User: An arginine flanked by a proline and a glutamine marks a mostly helical site on a bacterial DUF4327 domain-containing protein. What improves a nanobody against it?

Target: MNQQVIHPLARLQRQVRSLVERKLLKPSDSIWKIALLYGDDWAFLKQELLDYEFTMQDPVSELLLVERWDDEE

Starting nanobody: QVQLQESGGGLVQAGGSLRLSCAASGHTDIIAAIGWFRQAPGKEREFVGAISLIDGDISYADSVKDRFTISRDNAKNTVYLEMNNLKPEDTAVYYCAARLRLSIDYSPAEKYDYWGQGTQVTVSS

The predicted pose of the binder on its target:
């Protein structure tokens, strides 16, 4: 059985999309609101997002628009 | 405010199959994920697998990922661990646990807020 390593932000994006579909989060909410759901794990995820040049004030909808999480060059 | 009860443990021959259930009651709407852990005598508690109740994502420990399957029944607030091709080294007390926060890695046991009492699985050779 093959394993695929999914980029951490791809996993975050999938979870956030589900939260929006379930109306637990609005697309217009700031990314900072996600921190409340993740607790201690947020420190790592926040740094990943900052490395992709997101800000915590960006709306969730901007996170959902990313089509590829490729940060290796 | 969340109670978890495992069931379905027992004695099974090597190569056999067993399905464990984790029934959640109480304030179950606050649960973000259910994890399965196991502990053999003299060993540390080991992650087996987890399911996100938010997005349905499922993860497994490498040692079981081709033999064990996690599923859920939303109508019964129950998560299942289907164990196939069981081996003597799978012998352990199996626990289900609930956590209230999302994560991209559900394996750290210390992040789980509620634990069941455990159910014994014994695999004879």
């Amino acid at each position: 059985m093959n394993q695929q390593v999914i980029h951490p932000l791809a996993r975050l994006q999938r979870q956030v999309r589900s939260l929006v579909e379930r109306k637990l989060l609005k697309p217009s909410d700031s990314i900072w609101k996600i921190a409340l759901l993740y607790g201690d794990d947020w420190a790592f995820l926040k740094q990943e997002l900052l490395d992709y040049e997101f800000t915590m004030q960006d709306p969730v909808s901007e996170l959902l628009l990313v089509e590829r999480w490729d940060d290796e060059e | 405010q969340v109670q978890l009860q495992e069931s379905g443990g027992g004695l099974v021959q090597a190569g056999g199959s067993l399905r464990l259930s984790c029934a959640a009651s109480g304030h179950t709407d606050i649960i973000a994920a259910i994890g399965w852990f196991r502990q053999a005598p003299g060993k540390e508690r080991e992650f087996v697998g987890a399911i996100s109740l938010i997005d349905g994502d499922i993860s497994y420990a490498d040692s079981v990922k081709d033999r064990f399957t996690i599923s859920r029944d939303n109508a019964k607030n129950t998560v299942y661990l289907e164990m196939n091709n069981l081996k003597p080294e799978d012998t352990a007390v199996y626990y289900c646990a609930a956590r209230l926060r999302l994560s991209i890695d559900y394996s750290p046991a210390e992040k789980y807020d509620y634990w069941g009492q455990g159910t014994q699985v014994t695999v004879s050779s």

Advisor: Every structure and outcome here is computed, not measured. Numbering runs sequentially along each chain. Changed residues belong to the nanobody, and the partners they touch belong to the target.

User: In CDR3, I104 packs against target P8, R11, F44 and L45. I104L: keep or toss?

Advisor: Either; predicted binding is about the same, so I104 stays. Leucine loses F44 but adds a backbone hydrogen bond to D41. This largely greasy patch seems to accept both shapes.

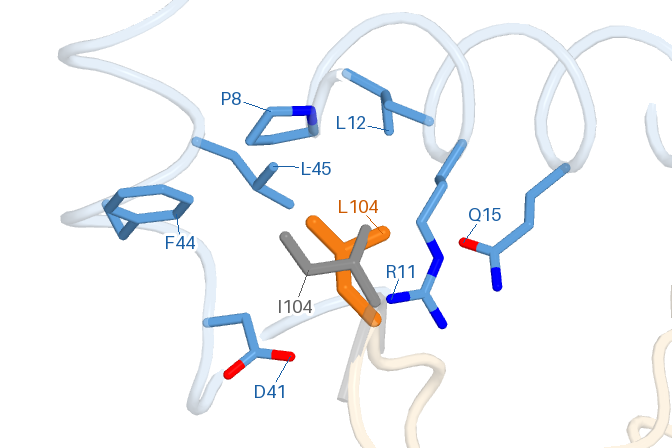
I104L near target P8, R11, F44 and L45, with the old side chain gray, the new one orange and target residues blue. The close-ups each come from a single predicted structure, whose polar contacts are dashed; a bond that most other predictions lack is treated as absent in the text.

User: D55 rests on Q15, D57 pairs with R14, I104 covers that patch, and Y106 hydrogen-bonds to Q15. Does D55G/D57S/I104N/Y106M retain, exceed or fall short of the running best?

Advisor: It falls short in prediction, with no reliable pose. Losing acids near arginines and making position 104 polar could both hurt.

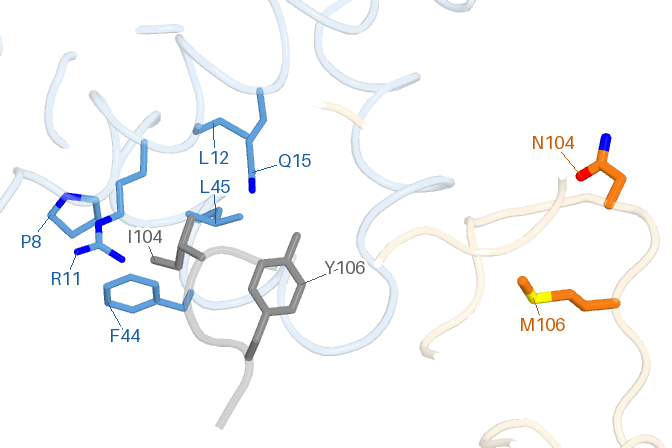
I104N and Y106M overlaid on the earlier pose, near target P8, R11, Q15 and F44.

User: In CDR2, I54 touches L19, and its backbone hydrogen-bonds to S18 and R22. Would ordering I54V give me a better binder?

Advisor: No, a predicted equivalent, so I54 stays. Valine keeps the same contacts, suggesting that the extra carbon contributes little.

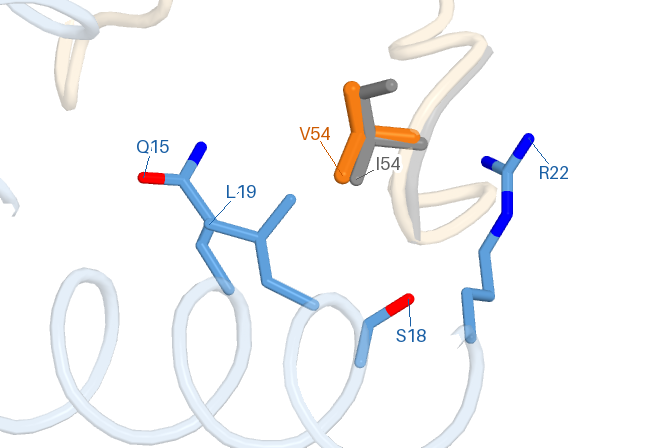
I54V beside target S18, L19 and R22.

User: CDR3's K111 forms a salt bridge with D40. Keep or toss K111G?

Advisor: Toss; predicted binding worsens, and the pose becomes uncertain. Glycine probably costs a useful positive charge beside the target's acidic D40 and D41.

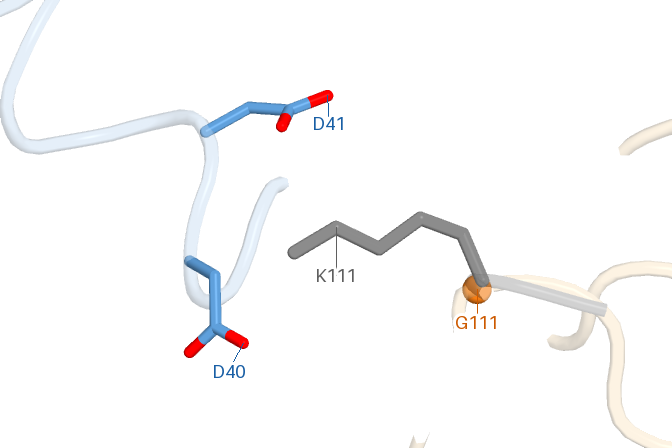
K111G overlaid on the earlier pose, near target D40 and D41.

User: S103 hydrogen-bonds to D41 and, through its backbone, to Q15. How does S103N compare with the running best?

Advisor: It is predicted to fall short, and cannot be placed reliably. Asparagine may be too large where a short hydroxyl reaches D41.

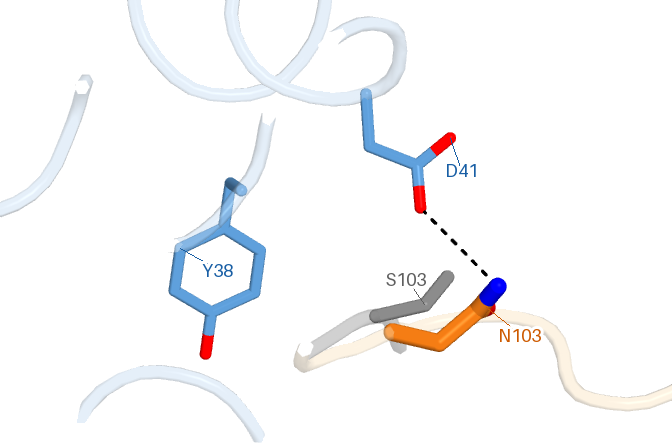
S103N near target Y38 and D41.

User: R99 and D105 graze D41, I104 covers its patch, and L102 touches L19 and Y38 while bonding backbone to backbone with L37. Is R99F/L102I/I104N/D105E worth ordering?

Advisor: No, it is a worse binder in prediction, with no dependable pose. Both mutants carrying I104N fare worse, though neither isolates it.

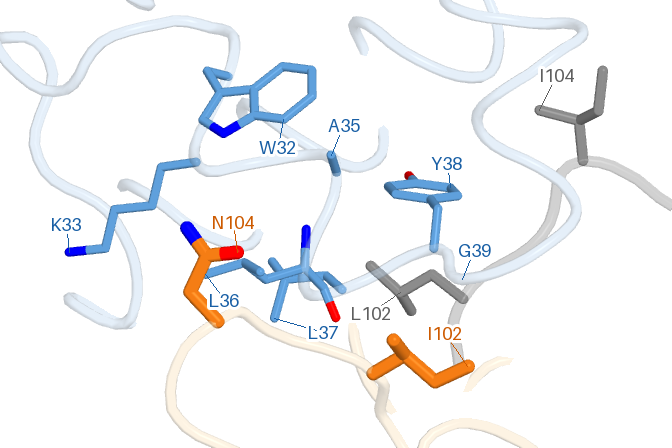
I104N and L102I overlaid on the earlier pose, with target L36, L37 and Y38.

User: L53's backbone bonds to R22, and Y106 bonds to Q15. R101 lies against L37 and Y38 and hydrogen-bonds to L36's backbone. Keep or toss L53I/R101M/Y106S?

Advisor: Toss; modelled binding worsens. With no trustworthy pose, contacts cannot show which change is responsible.

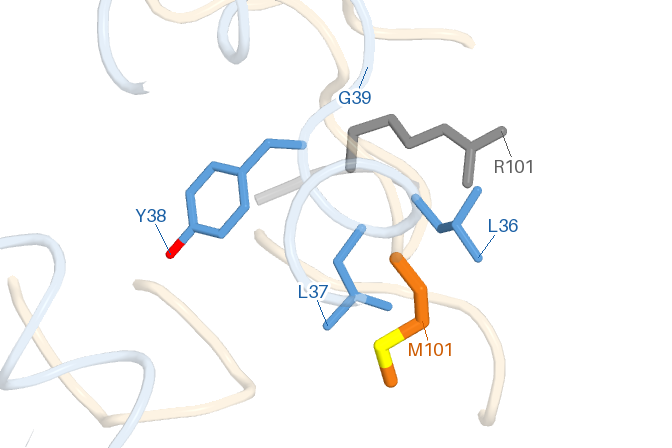
R101M overlaid on the earlier pose, beside target L36, L37 and Y38.

User: I54 touches L19 but bonds to S18 and R22 only through its backbone. Where does I54N stand against the running best?

Advisor: It exceeds it in prediction and becomes the running best. Asparagine keeps L19 and adds side-chain hydrogen bonds to S18, R22 and Q15's backbone. Its amide likely uses polar partners that isoleucine and valine cannot.

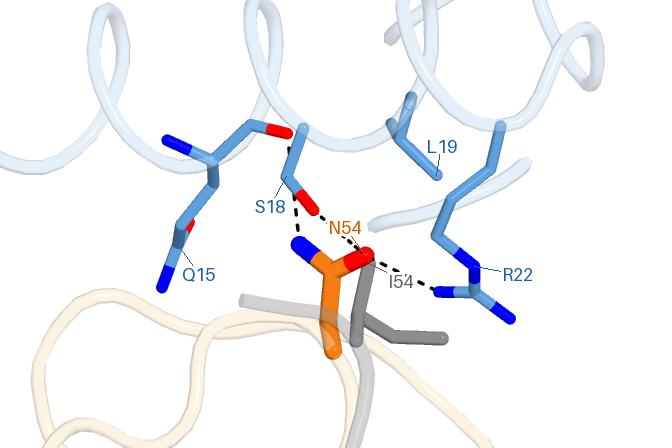
I54N among target Q15, S18, L19 and R22.

User: N54 makes those bonds, D57 now pairs with R11 and R14, and L102 contacts L37 and Y38. Would N54P/D57E/L102I be a better order?

Advisor: No, it is predicted to be far worse, without a credible pose. Proline removes the amide and constrains the backbone, a plausible but unisolated cause.

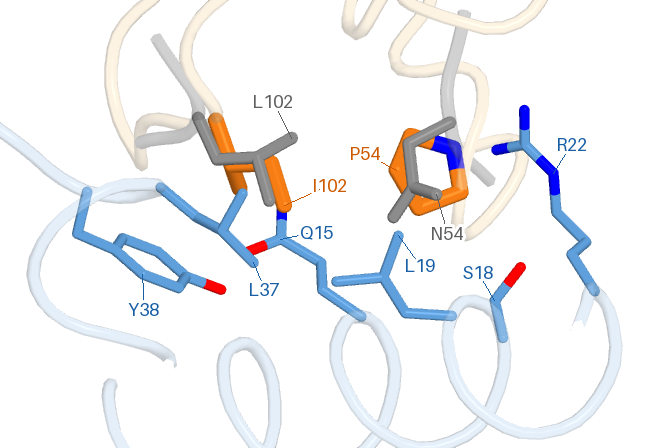
L102I and N54P near target S18, R22, L37 and Y38.

User: D57 bridges to both arginines and leans on R14. Keep or toss D57E alone?

Advisor: Either; predicted binding holds, so D57 stays. Glutamate bridges only to R11, suggesting that charge matters more than exact pairing.

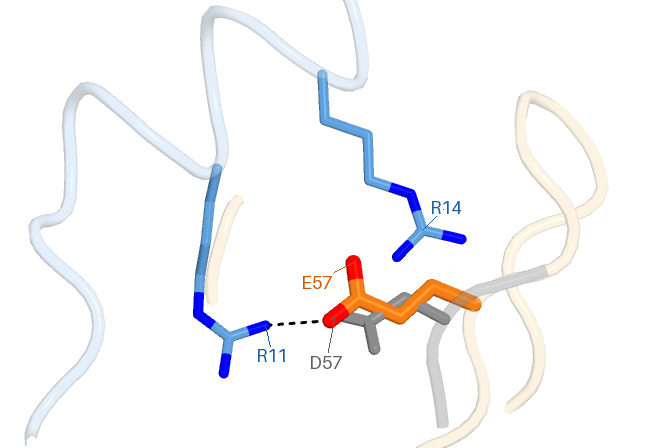
D57E beside target R11 and R14.

User: N54 and D57 hold their polar partners, R99 now pairs with D41, and I104 covers its patch. Does N54W/D57W/R99N/I104R match the running best?

Advisor: It falls far short in prediction, with no settled pose. It removes salt bridges, adds bulk and puts a positive charge near target R11, any of which might hurt.

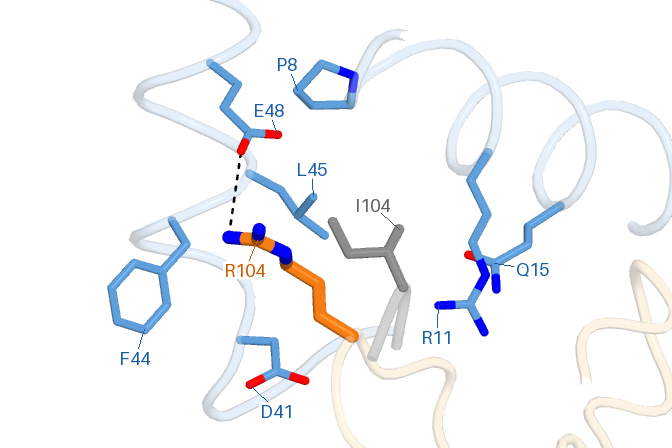
I104R near target P8, R11, F44 and L45.

User: CDR2's S52 has no steady partner, D57 pairs with R11 and R14, and Y106 now only brushes Q15. Should I order S52D/D57E/Y106F?

Advisor: Yes, it is a better predicted binder, and all three changes carry forward. D52 bridges to R11 and hydrogen-bonds to Q15, E57 pairs with R14, and D55 gains a bridge to R11. F106 stays peripheral. The added acid is the likeliest contributor, since D57E alone is neutral, but it is not tested separately.

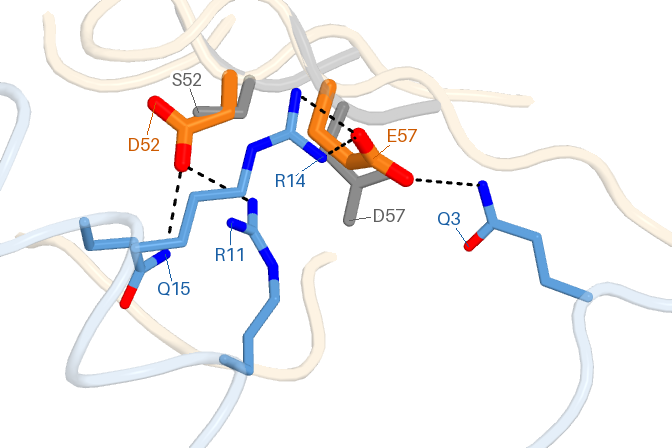
D57E and S52D near target R11, R14 and Q15.

User: D52 and E57 engage those arginines, L102 touches L19, L37 and Y38, and I104 covers its patch. Keep or toss D52Y/E57R/L102Y/I104L?

Advisor: Toss; predicted binding drops sharply, leaving no reliable pose. Removing one acid and reversing another's charge probably suits the arginines poorly, though tyrosine could also crowd position 102.

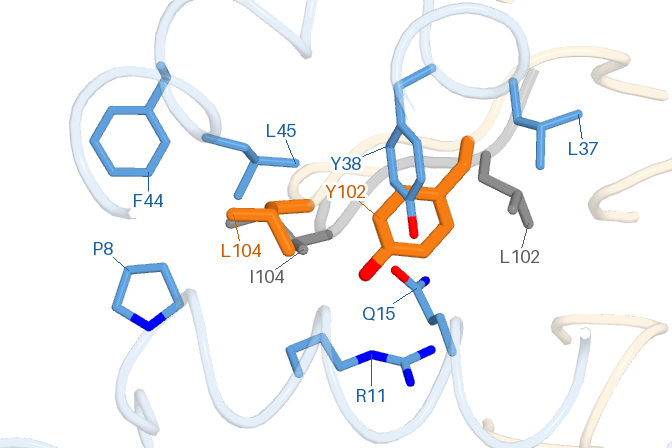
I104L and L102Y overlaid on the earlier pose, near target R11, L37, Y38 and F44.

User: R101 bonds to L36's backbone and lies along L37, Y38 and G39. How does R101Y measure up?

Advisor: It is predicted to exceed the running best, and replaces it. Tyrosine gives up the hydrogen bond but keeps the packing. This stretch may prefer a flat ring to a flexible, charged chain.

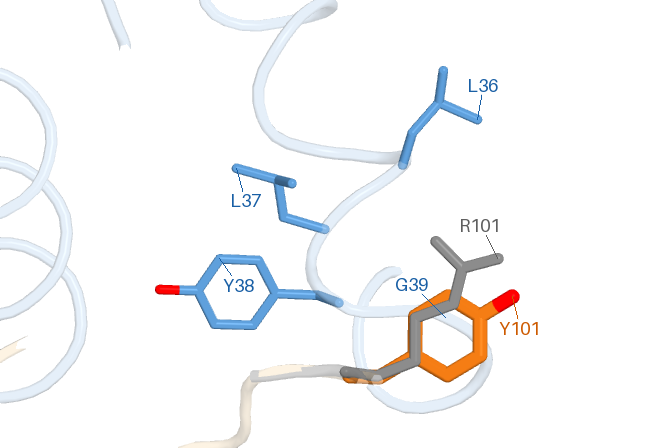
R101Y against target L36, L37, Y38 and G39.

User: D105 grazes D41, F106 grazes R11 and Q15, and K111 pairs with D40. Would ordering D105Y/F106L/K111H improve things?

Advisor: No, it is a far worse binder in prediction. Y105 and H111 only skim D41, and L106 has no steady partner. Despite some new contacts elsewhere, the D40 bridge goes, as does a bond from N54 to S18. Losing lysine's charge may contribute, as with K111G.

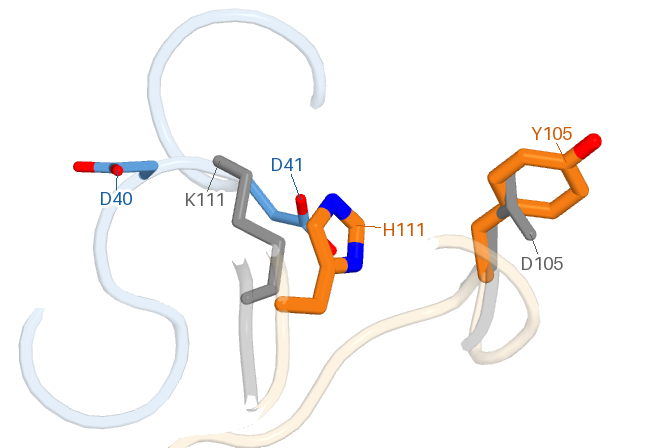
K111H and D105Y near target D40 and D41.

User: N54 bonds to Q15, S18 and R22, E57 pairs with R14, and I104 covers its patch. Keep or toss N54W/E57A/I104L?

Advisor: Toss; modelled binding is much worse, and the pose is unresolved. I104L alone is tolerated in the starting design, so suspicion falls on the lost amide and acid.

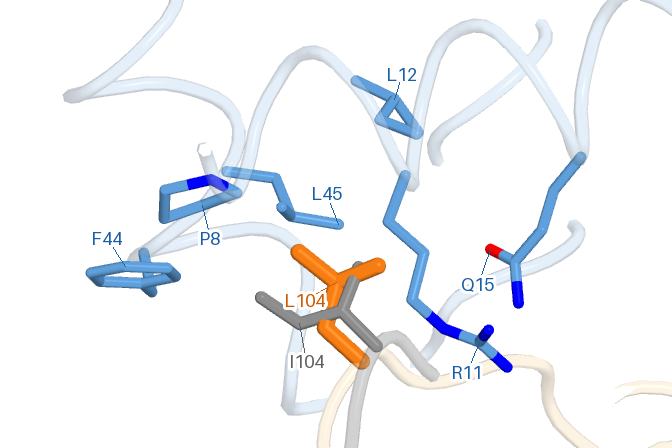
I104L near target P8, R11, F44 and L45.

User: CDR1's T28 and CDR2's G56 lack steady partners, Y101 lies along L37, Y38 and G39, and F106 brushes R11 and Q15. Does T28W/G56D/Y101F/F106Y beat the running best?

Advisor: It does in prediction, and all four changes carry forward. W28 and D56 find no steady partners, F101 keeps Y38 and G39, and Y106 remains marginal. E57 stops packing on R14, and K111 loses its D40 bridge. These contacts do not explain the gain.

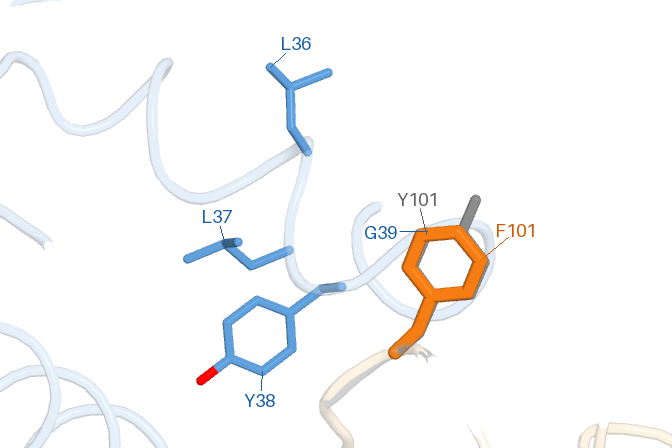
Y101F beside target L37, Y38 and G39.

User: L102 nestles against L19, L37 and Y38, with its backbone bond to L37. Would L102K be a better order?

Advisor: No, it is predicted to be far worse, with no convincing pose. Burying a charge among these nonpolar side chains is probably costly.

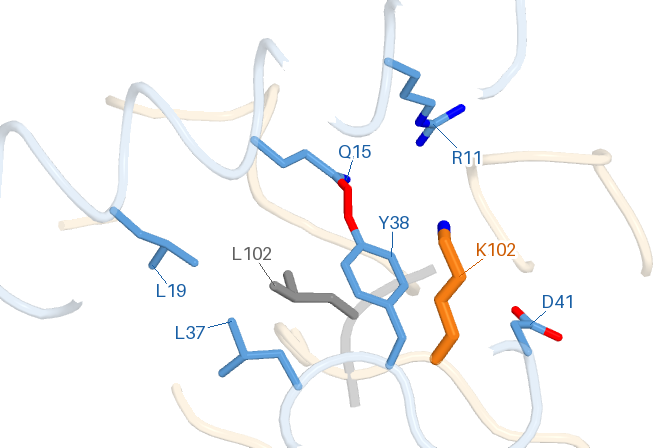
L102K near target L19, L37 and Y38.

User: CDR2's I58 has no steady partner, F101 rests on Y38 and G39, and I104 covers its patch. Keep or toss I58T/F101R/I104L?

Advisor: Toss; predicted binding is far worse. T58 stays unengaged, R101 keeps Y38 and G39, and L104 loses F44. R99 and K111 both lose bridges to D41, though K111 regains D40. Losing the ring may matter, given R101Y, but no change is isolated.

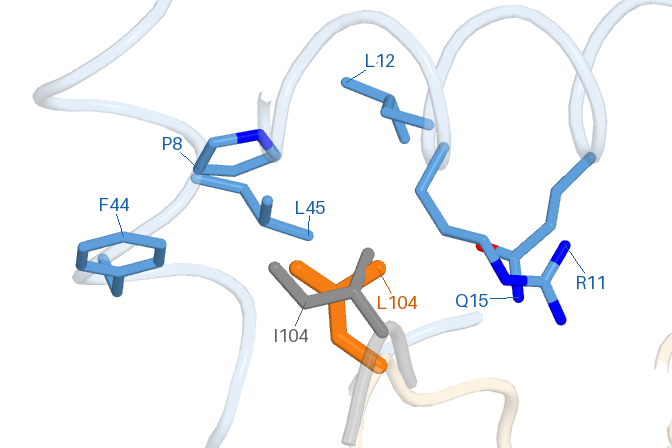
I104L beside target P8, R11, F44 and L45.

User: Which design comes out best?

Advisor: The one carrying T28W/S52D/I54N/G56D/D57E/R101F. Its predicted binding is far better than the start's, and its interface is confidently modelled.

Final nanobody: QVQLQESGGGLVQAGGSLRLSCAASGHWDIIAAIGWFRQAPGKEREFVGAIDLNDDEISYADSVKDRFTISRDNAKNTVYLEMNNLKPEDTAVYYCAARLFLSIDYSPAEKYDYWGQGTQVTVSS

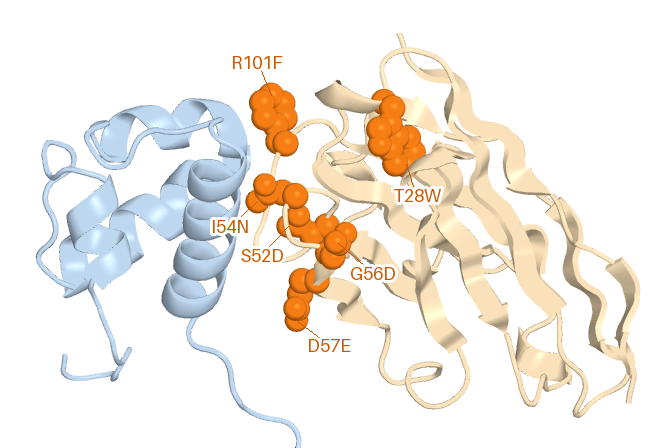
The final complex, with the target pale blue, the nanobody pale orange and side chains that differ from the start as orange spheres.

User: So what does this target want?

Advisor: The predictions favor acids at nanobody positions 52, 55 and 57, facing target R11 and R14, and asparagine at 54 to bond with Q15, S18 and R22. In CDR3, they favor an aromatic ring at 101 against target Y38 and G39, and leucine at 102 among L19, L37 and Y38. Position 104 suits isoleucine, or perhaps leucine, over the target's P8, F44 and L45 patch. Nanobody S103, R99 and K111 supply a small hydroxyl and positive charges for target D41.

Single changes argue against lysine at 102, asparagine at 103 and glycine at 111. Combined changes suggest, less firmly, avoiding proline or tryptophan at 54, polar residues at 104, and loss of the CDR2 acids.